# Side-chain swaps in a minibinder against carbon monoxide dehydrogenase

The target is a Deinococcus carbon monoxide dehydrogenase, or possibly one domain of it.

Target sequence: MTRLHLQGQETLPGAPALLTALLSDPEALARCVPGVRRTEELGPQQAKLWVNVVWQGREAVIPLELQVTGHDPPALRLSGQGLGHRATLGFSVRLGNSDGPHTHCEWKAEGQVTGPATLLSRRAIQAGAEQLIRRTIRNLRSELEQRAGLLA

Starting minibinder, 94 residues: SLSFDMLVFFFLAASLIAAPFLRRIRRGGGESPEEVIEEFSERAAEYLEEAIEEMREEGASEEDIEELRELWAEFAENMKKEIRREFRERERRQ

Predicted starting complex, target first:
């Protein structure tokens, strides 16, 4: 078993209420995950997603679940299993004051991985998880820009 | 620095190369730990070299390639330790 601890900061477009609304919408968040092929709403706080992982013509589709676990502060859980792996990654987000059209965010992620992937060092798994999170945030930024424009 | 693509690479290596060897050991057979380690090492080296060749064709830096090699060396060493552990566990059950 490999335990993960990650954190970061971002400045995102939108007021804190808009960010909270998006972070409370599991299917919209699921669509921001890199490699997602399909999403399905399972409830008001839960979505299913299927992520395609591809490298050099090798591919697999991994089923995951995304659950909203808190609203103040926003909190989420991403979990799944496949190909002999099991993973859980919990996120919490602290929203700061808005400054004009943007809000400062601090995020923390904690999780664990079991299965063959634990053959990688913790350093490698954390680096990859951080890149997954940063790519998700990039997609989230684009969604926030679109929603903020629609509200203007 | 490491990319999401490298995470995918290692996930697939673990799933498609490492896990089948471990399952094979658990099912039993006449192989020694040394024979399984040699076969794993050959399969793993082919996988790594194919990835590096493709990275160079796509313009990856030598810095990125060296980082991949370092992480791969850790992965391969961990797998060899796991192979030996699985053989010891199998012996206890027999």
């Amino acid at each position: 078993m490999t335990r993960l601890h990650l954190q970061g900061q971002e400045t995102l477009p939108g007021a804190p209420a808009l960010l909270t609304a998006l972070l409370s919408d599991p299917e919209a968040l699921a669509r921001c995950v890199p490699g997602v092929r399909r999403t399905e709403e399972l409830g008001p706080q839960q979505a299913k997603l299927w992520v395609n992982v591809v490298w050099q013509g090798r591919e697999a589709v991994i089923p995951l679940e995304l659950q909203v676990t808190g609203h103040d502060p926003p909190a989420l859980r991403l979990s799944g299993q496949g190909l002999g792996h099991r993973a859980t990654l919990g996120f919490s987000v602290r929203l700061g004051n808005s400054d004009g059209p943007h809000t400062h965010c601090e995020w923390k992620a904690e999780g664990q991985v079991t299965g063959p992937a634990t053959l990688l060092s913790r350093r490698a798994i954390q680096a990859g998880a951080e890149q997954l999170i940063r790519r998700t945030i990039r997609n989230l930024r684009s969604e926030l820009e679109q929603r903020a424009g629609l509200l203007a | 620095s490491l990319s999401f693509d490298m995470l995918v690479f290692f996930f697939l290596a673990a799933s498609l190369i490492a896990a089948p060897f471990l399952r094979r050991i658990r099912r039993g057979g006449g192989e020694s730990p040394e024979e399984v380690i040699e076969e794993f090492s050959e399969r793993a080296a082919e996988y790594l070299e194919e990835a590096i060749e493709e990275m160079r064709e796509e313009g990856a830096s030598e810095e990125d390639i060296e980082e991949l090699r370092e992480l791969w060396a850790e992965f391969a060493e961990n797998m060899k330790k796991e192979i030996r552990r699985e053989f010891r566990e199998r012996e206890r059950r027999q």

The site on the target spans strand residues such as Val53, Trp55 and His85, loop residues such as Pro34 and Gln56, and a largely helical stretch from Pro116 to Arg135. The binder faces it with three helices.

All structures and binding outcomes here are computed predictions, not experimental measurements. Each candidate makes swaps in the incumbent, the best binder so far, and these carry forward only if it becomes the new incumbent.

## F9Q+A51M+E54N

Binder Phe9 (helix 1) and Ala51 (helix 2) rest against target Trp55, while binder Glu54 hydrogen-bonds to target Gln56. What does replacing all three do?

Prediction: The candidate ties with the incumbent, which stays. In a shifted pose, Gln9 keeps the tryptophan contact and hydrogen-bonds to the backbone of target Val54. Met51 and Asn54 make no lasting contact, so gains and losses may cancel.

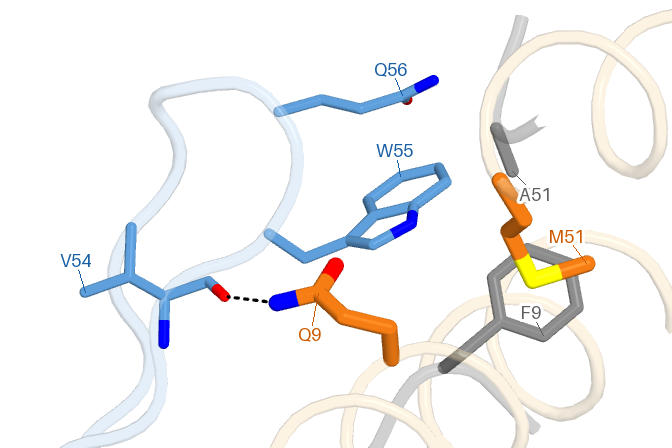
F9Q and A51M by target Val54, Trp55 and Gln56, with old side chains gray, new ones orange and target residues blue. Here and below, any dashes link polar atoms that lie close in one sampled model; the text goes by what most predictions agree on, which may be fewer bonds.

## F4L+A51L+N78H

Binder Phe4 lies against target Gln131, Leu132 and Arg135, and Ala51 against target Trp55; Asn78 (helix 3) hydrogen-bonds to the backbone of target Leu119. How do two leucines and a histidine fare?

Prediction: They score far below the incumbent, with no reliable placement on the target. Losing the ring or the hydrogen bond could matter, but neither is tested alone.

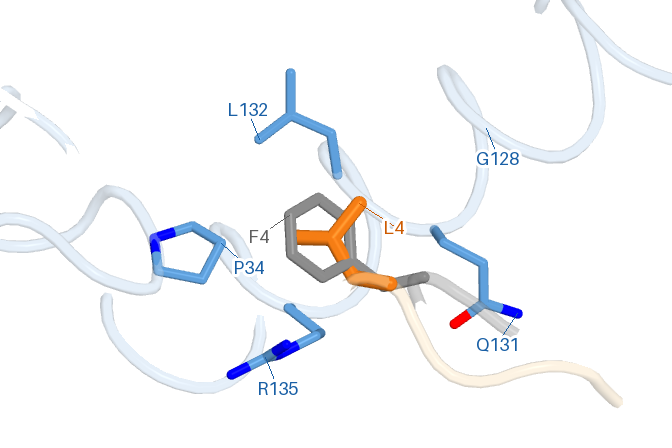
F4L near target Gln131, Leu132 and Arg135.

## V8M+F11T+F75M

Binder Val8 touches target Val53, Phe11 meets target Ile62, Leu83 and His85, and Phe75 (helix 3) covers target Leu119 and Leu120. What follows from swapping them?

Prediction: The swaps are expected to hurt badly. No trustworthy pose emerges, perhaps because removing both rings costs too much hydrophobic packing.

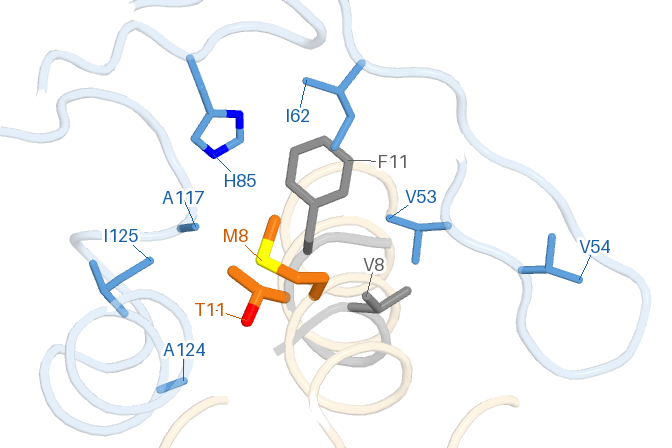
F11T and V8M near target Val53, Ile62 and His85.

## F4W

What if binder Phe4, against target Gln131, Leu132 and Arg135, grows into tryptophan?

Prediction: Little changes, and the incumbent stays. Trp4 keeps target Leu132 and Arg135 but not Gln131, and binder Ser15 loses its hydrogen bond to target His85. The larger ring seems tolerated without adding anything.

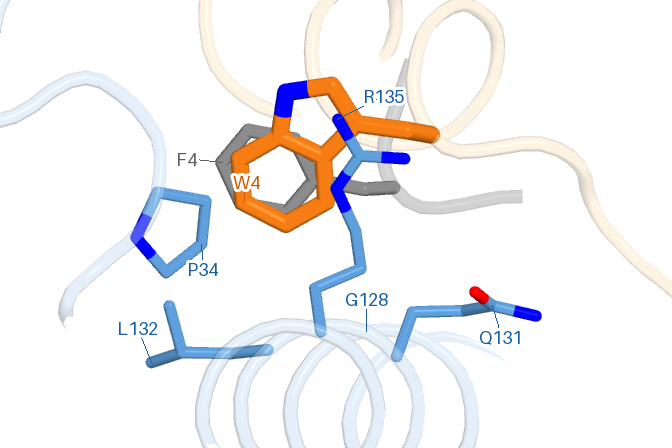
F4W near target Gln131, Leu132 and Arg135.

## L2I+A45S+M79V

Binder Leu2 (loop) and Ala45 (helix 2) have no regular partner, while Met79 (helix 3) touches target Leu119. What do these swaps bring?

Prediction: The result is a draw, so none is kept. Ile2 reaches target Ala127 and Val79 retains target Leu119, while binder Phe11 exchanges some partners for others.

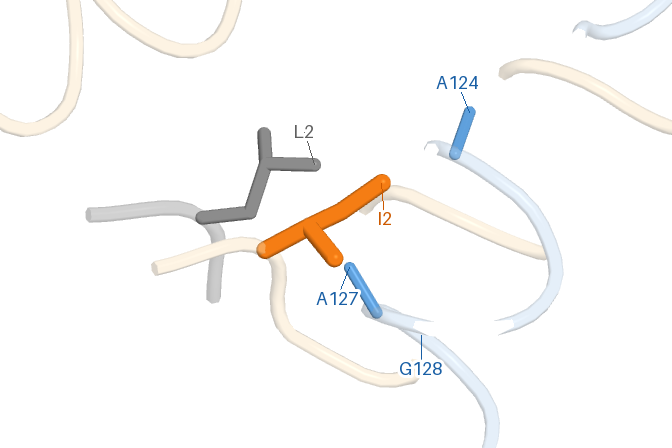
L2I near target Ala124, Ala127 and Gly128.

## S15A+E70D

Binder Ser15 touches target Leu83 and hydrogen-bonds to target His85; Glu70 (helix 3) grazes target Arg123. What does shortening both do?

Prediction: The candidate scores about level with the incumbent, which stays. Ala15 cannot make the side-chain hydrogen bond, but the pose shifts and the backbone of binder Leu2 and Phe4 bonds to target Gln131, possibly compensating.

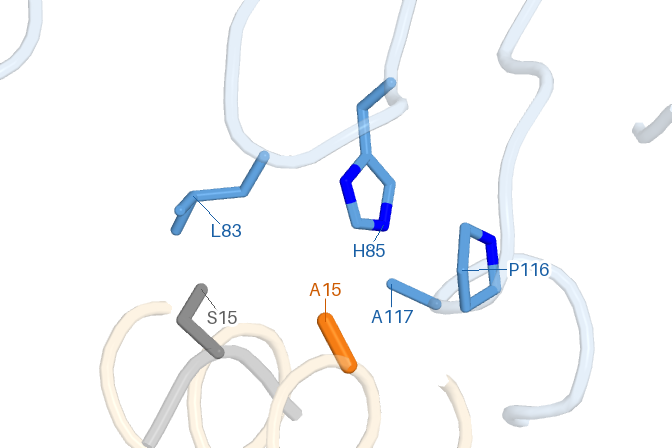
S15A near target Leu83, His85 and Pro116.

## A14Y+F75M

Binder Ala14 sits against target Pro116, and Phe75 against target Leu119 and Leu120. How does adding one ring and removing another play out?

Prediction: This pair heavily underperforms in silico, and its placement is uncertain. Tyrosine may crowd the proline, or methionine may cover the leucines poorly.

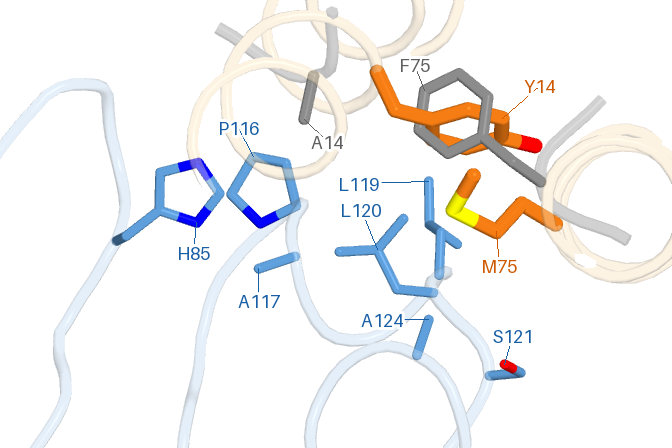
F75M and A14Y near target Pro116, Leu119 and Leu120.

## F11E+L71I+M79L

Binder Phe11 contacts target Ile62, Leu83 and His85. On helix 3, Leu71 meets target Arg123 and Ala124, and Met79 target Leu119. What comes of one new charge and two conservative swaps?

Prediction: The candidate falls far below the incumbent and finds no dependable pose. Burying glutamate among mostly nonpolar residues is a plausible cause, though the other swaps may contribute.

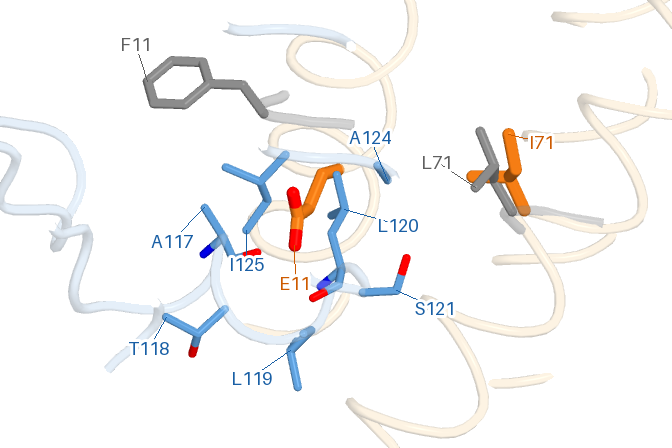
F11E and L71I, laid onto the earlier design's pose, near target Leu120, Ala124 and Ile125.

## A14R+E74M

Binder Ala14 touches target Pro116, while Glu74 hydrogen-bonds to target Ser121 and forms a salt bridge with target Arg123. How do arginine and methionine compare?

Prediction: They are expected to hurt greatly, leaving the binding mode unresolved. Methionine cannot reproduce those polar bonds, and arginine may be too bulky; either could be responsible.

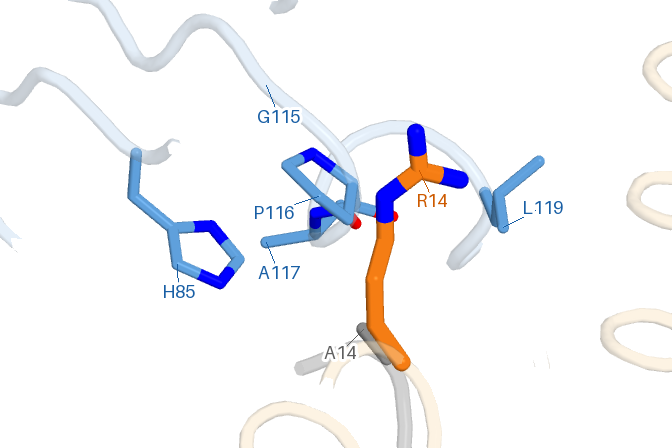
A14R, laid onto the earlier design's pose, near target His85, Pro116 and Leu119.

## L7Y+A19I

On binder helix 1, Leu7 lies over target Gly128 and Ala19 touches target Pro116. What happens when both grow?

Prediction: The candidate outperforms the incumbent in silico and replaces it. Tyr7 spans target Ala127, Gly128 and Gln131, plausibly because glycine leaves room for a flat ring, and Ile19 stays on the proline. The pose also shifts, giving binder Asp5 a salt bridge with target Arg135. Neither swap can be credited alone.

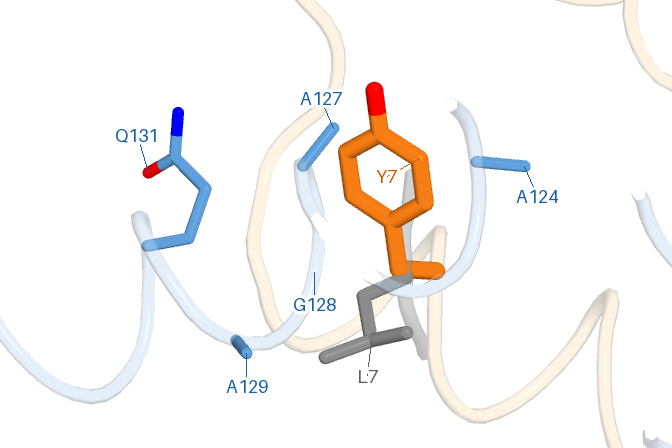
L7Y near target Ala127, Gly128 and Gln131.

## F4Y+A13T+S15T

Binder Phe4 now meets target Val53, Gln131 and Leu132, Ala13 has no steady partner, and Ser15 hydrogen-bonds to target His85 and touches target Pro116. What do slightly larger side chains do?

Prediction: Together they score above the incumbent and carry forward. Tyr4 trades target Val53 for Pro34, Thr13 packs against and hydrogen-bonds to target Trp55, and Thr15 keeps its bond while also leaning on the histidine. Threonine may suit these rings by offering both a hydroxyl and a methyl group.

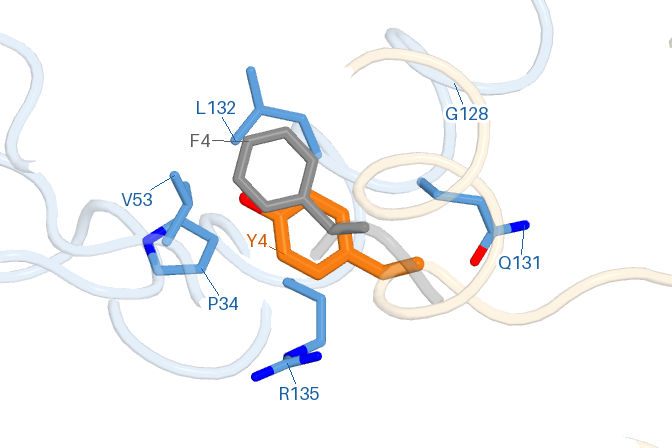
F4Y near target Pro34, Gln131 and Leu132.

## F9Q

Binder Phe9 now rests on target Trp55 and Gln56. How does glutamine fare as a lone swap?

Prediction: It is expected to help, and joins the incumbent. Gln9 hydrogen-bonds to the backbone of target Val54, and binder Phe11 gains target Ile125. The amide probably satisfies an exposed strand backbone group as phenylalanine cannot. Its earlier tie may reflect the accompanying swaps or the different incumbent.

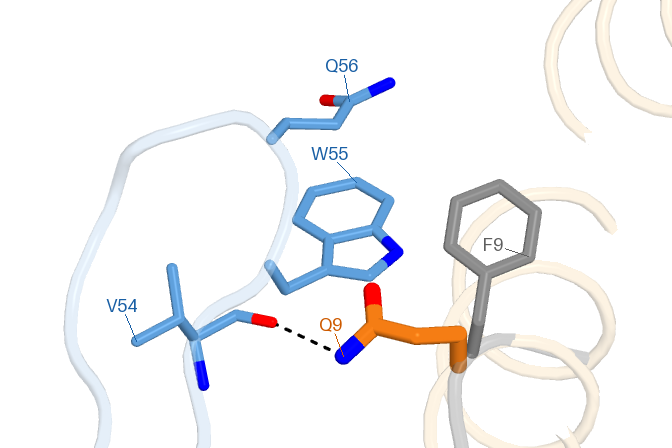
F9Q near target Val54, Trp55 and Gln56.

## D5Y+I19Y+F75M

Binder Asp5 pairs with target Arg135, Ile19 touches target Pro116, and Phe75 covers target Leu119 and Leu120. What is the effect of two tyrosines and a methionine?

Prediction: The candidate scores far below the incumbent, without a credible pose. Tyrosine cannot keep the salt bridge, and every candidate containing F75M has fared badly, although that swap is never isolated.

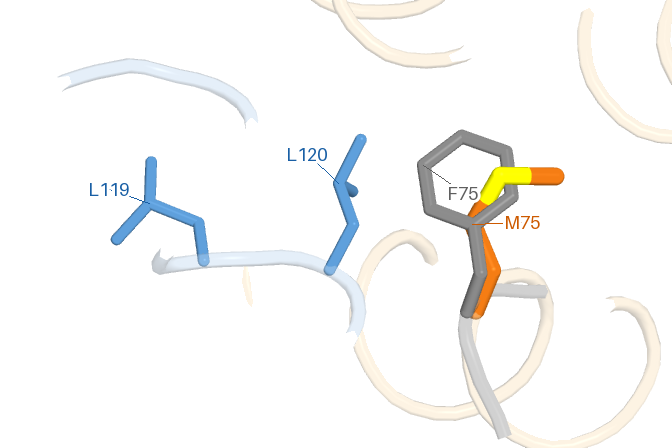
F75M near target Leu119 and Leu120.

## D5E+F10L

Binder Asp5 forms a salt bridge with target Arg135, and Phe10 presses on target Leu120. What about a longer acid and a smaller hydrophobe?

Prediction: Outperforming the incumbent in silico, this candidate takes its place. Both contacts persist, while binder Tyr7 gains target Ala124 and binder Ala14 gains target Leu120. The pair may let helix 1 settle more closely.

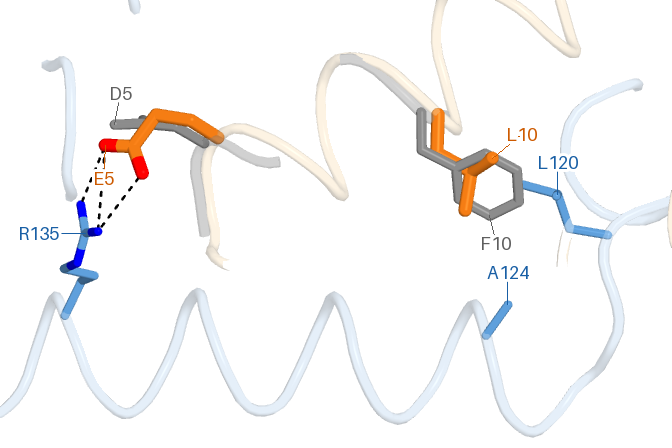
F10L and D5E near target Leu120, Ala124 and Arg135.

## L16Y+E86A

Binder Leu16 now touches target Trp55, while Glu86 (helix 3) makes no lasting contact. What does swapping them change?

Prediction: No real difference is expected, and the incumbent stays. Tyr16 meets the same tryptophan and Ala86 finds no partner, so the ring apparently offers nothing beyond leucine.

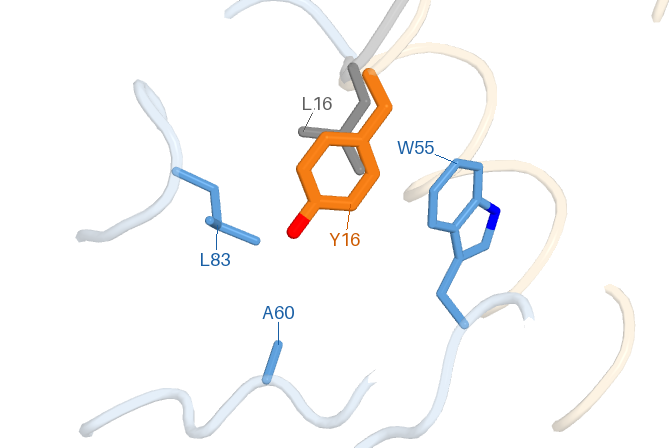
L16Y near target Trp55, Ala60 and Leu83.

## F75I

Binder Phe75 lies across target Leu119 and Leu120. How does isoleucine, also hydrophobic, compare?

Prediction: It underperforms sharply in silico. Ile75 only brushes target Leu120 and Ala124, and binder Tyr7, Leu10 and Phe11 also lose contacts. This lone swap suggests that the ring's reach and shape matter, even for seating helix 1.

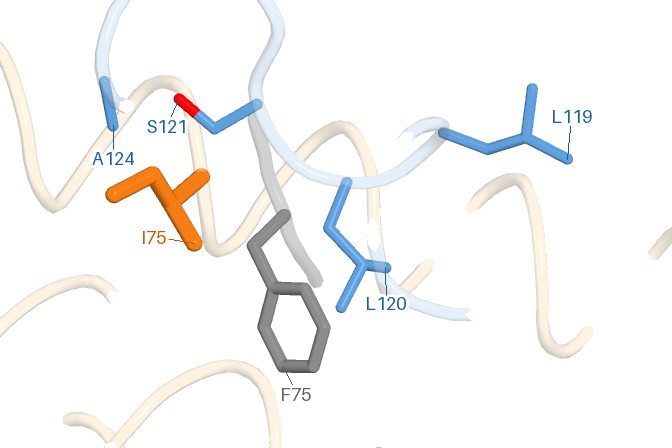
F75I near target Leu119, Leu120 and Ala124.

## Y7H+L10R+F11Y

Binder Tyr7 covers target Ala124, Ala127, Gly128 and Gln131, Leu10 touches target Leu120, and Phe11 now meets target Leu120, Ala124, Ile125 and Gly128. What if all three become more polar?

Prediction: The candidate lands far below the incumbent. Tyr11 hydrogen-bonds to the backbone of target Ala124 and Gly128, but His7 loses that alanine and Arg10 scarcely reaches the leucine. The new bonds probably fail to repay the lost packing and the cost of burying polar groups.

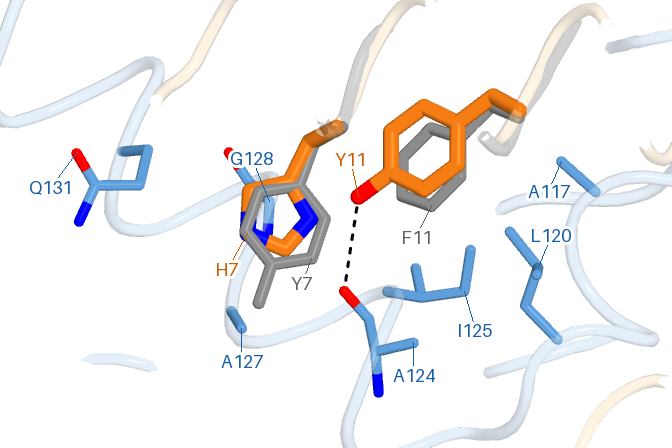
F11Y and Y7H near target Ala124, Gly128 and Gln131.

## A18V+E50R+A51M

Binder Ala18 skims target Pro116 and Leu119, while Glu50 and Ala51 on helix 2 now lack steady partners. Where do these swaps lead?

Prediction: The candidate scores above the incumbent and succeeds it. Val18 packs against both target residues, and binder Phe11 moves to target His85 and Ala117. Arg50 only grazes target Gln56, and Met51 remains unengaged. Valine filling a small gap is a plausible explanation, but it is not tested alone.

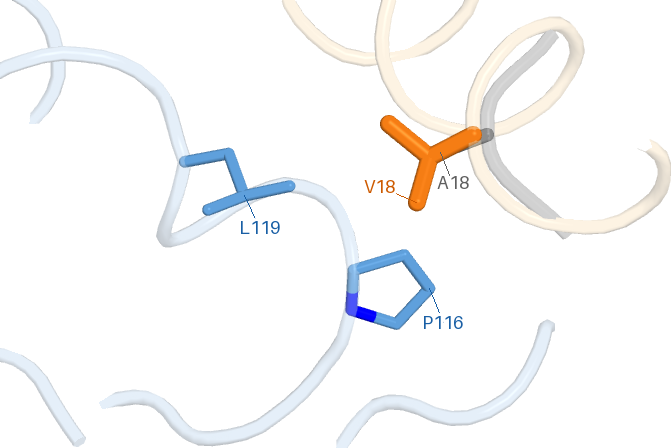
A18V near target Pro116 and Leu119.

## The resulting design

The last candidate is the best overall. It carries F4Y+D5E+L7Y+F9Q+F10L+A13T+S15T+A18V+A19I+E50R+A51M, far outperforms the start in silico, and has a confidently predicted interface.

Final sequence: SLSYEMYVQLFLTATLIVIPFLRRIRRGGGESPEEVIEEFSERAAEYLERMIEEMREEGASEEDIEELRELWAEFAENMKKEIRREFRERERRQ

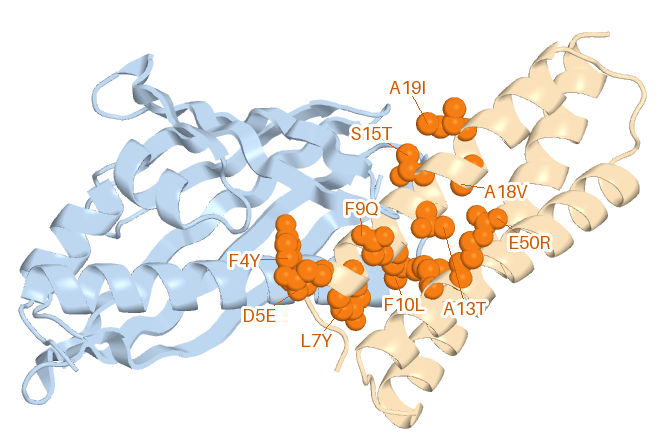
The whole final complex, with the target pale blue, the binder pale orange and side chains that differ from the start as orange spheres.

## What this target wants

The predictions favor an interface carried by binder helices 1 and 3. On helix 1, they favor aromatic rings at position 4 by target Pro34 and Leu132, at 7 over target Gly128, and at 11, as phenylalanine, by target His85 and Ala117. Aliphatic side chains suit binder positions 10, 18 and 19, around target Pro116, Leu119 and Leu120. The preferred polar residues have specific partners: binder Glu5 with target Arg135, Gln9 with the backbone of target Val54 and Gln56, and Thr13 and Thr15 with target Trp55 and His85, respectively.

On helix 3, the predictions favor keeping binder Phe75 on target Leu119 and Leu120, Glu74 by target Ser121 and Arg123, and Asn78 on the backbone of target Leu119.

They argue against replacing binder Phe75 with isoleucine or, less certainly, methionine. Combined swaps also warn against bulk at binder position 14, polar or charged residues at 10 and 11, and losing the acids at 5 and 74. The cases for binder Gln9 and Phe75 are the most direct, because each rests on a single swap.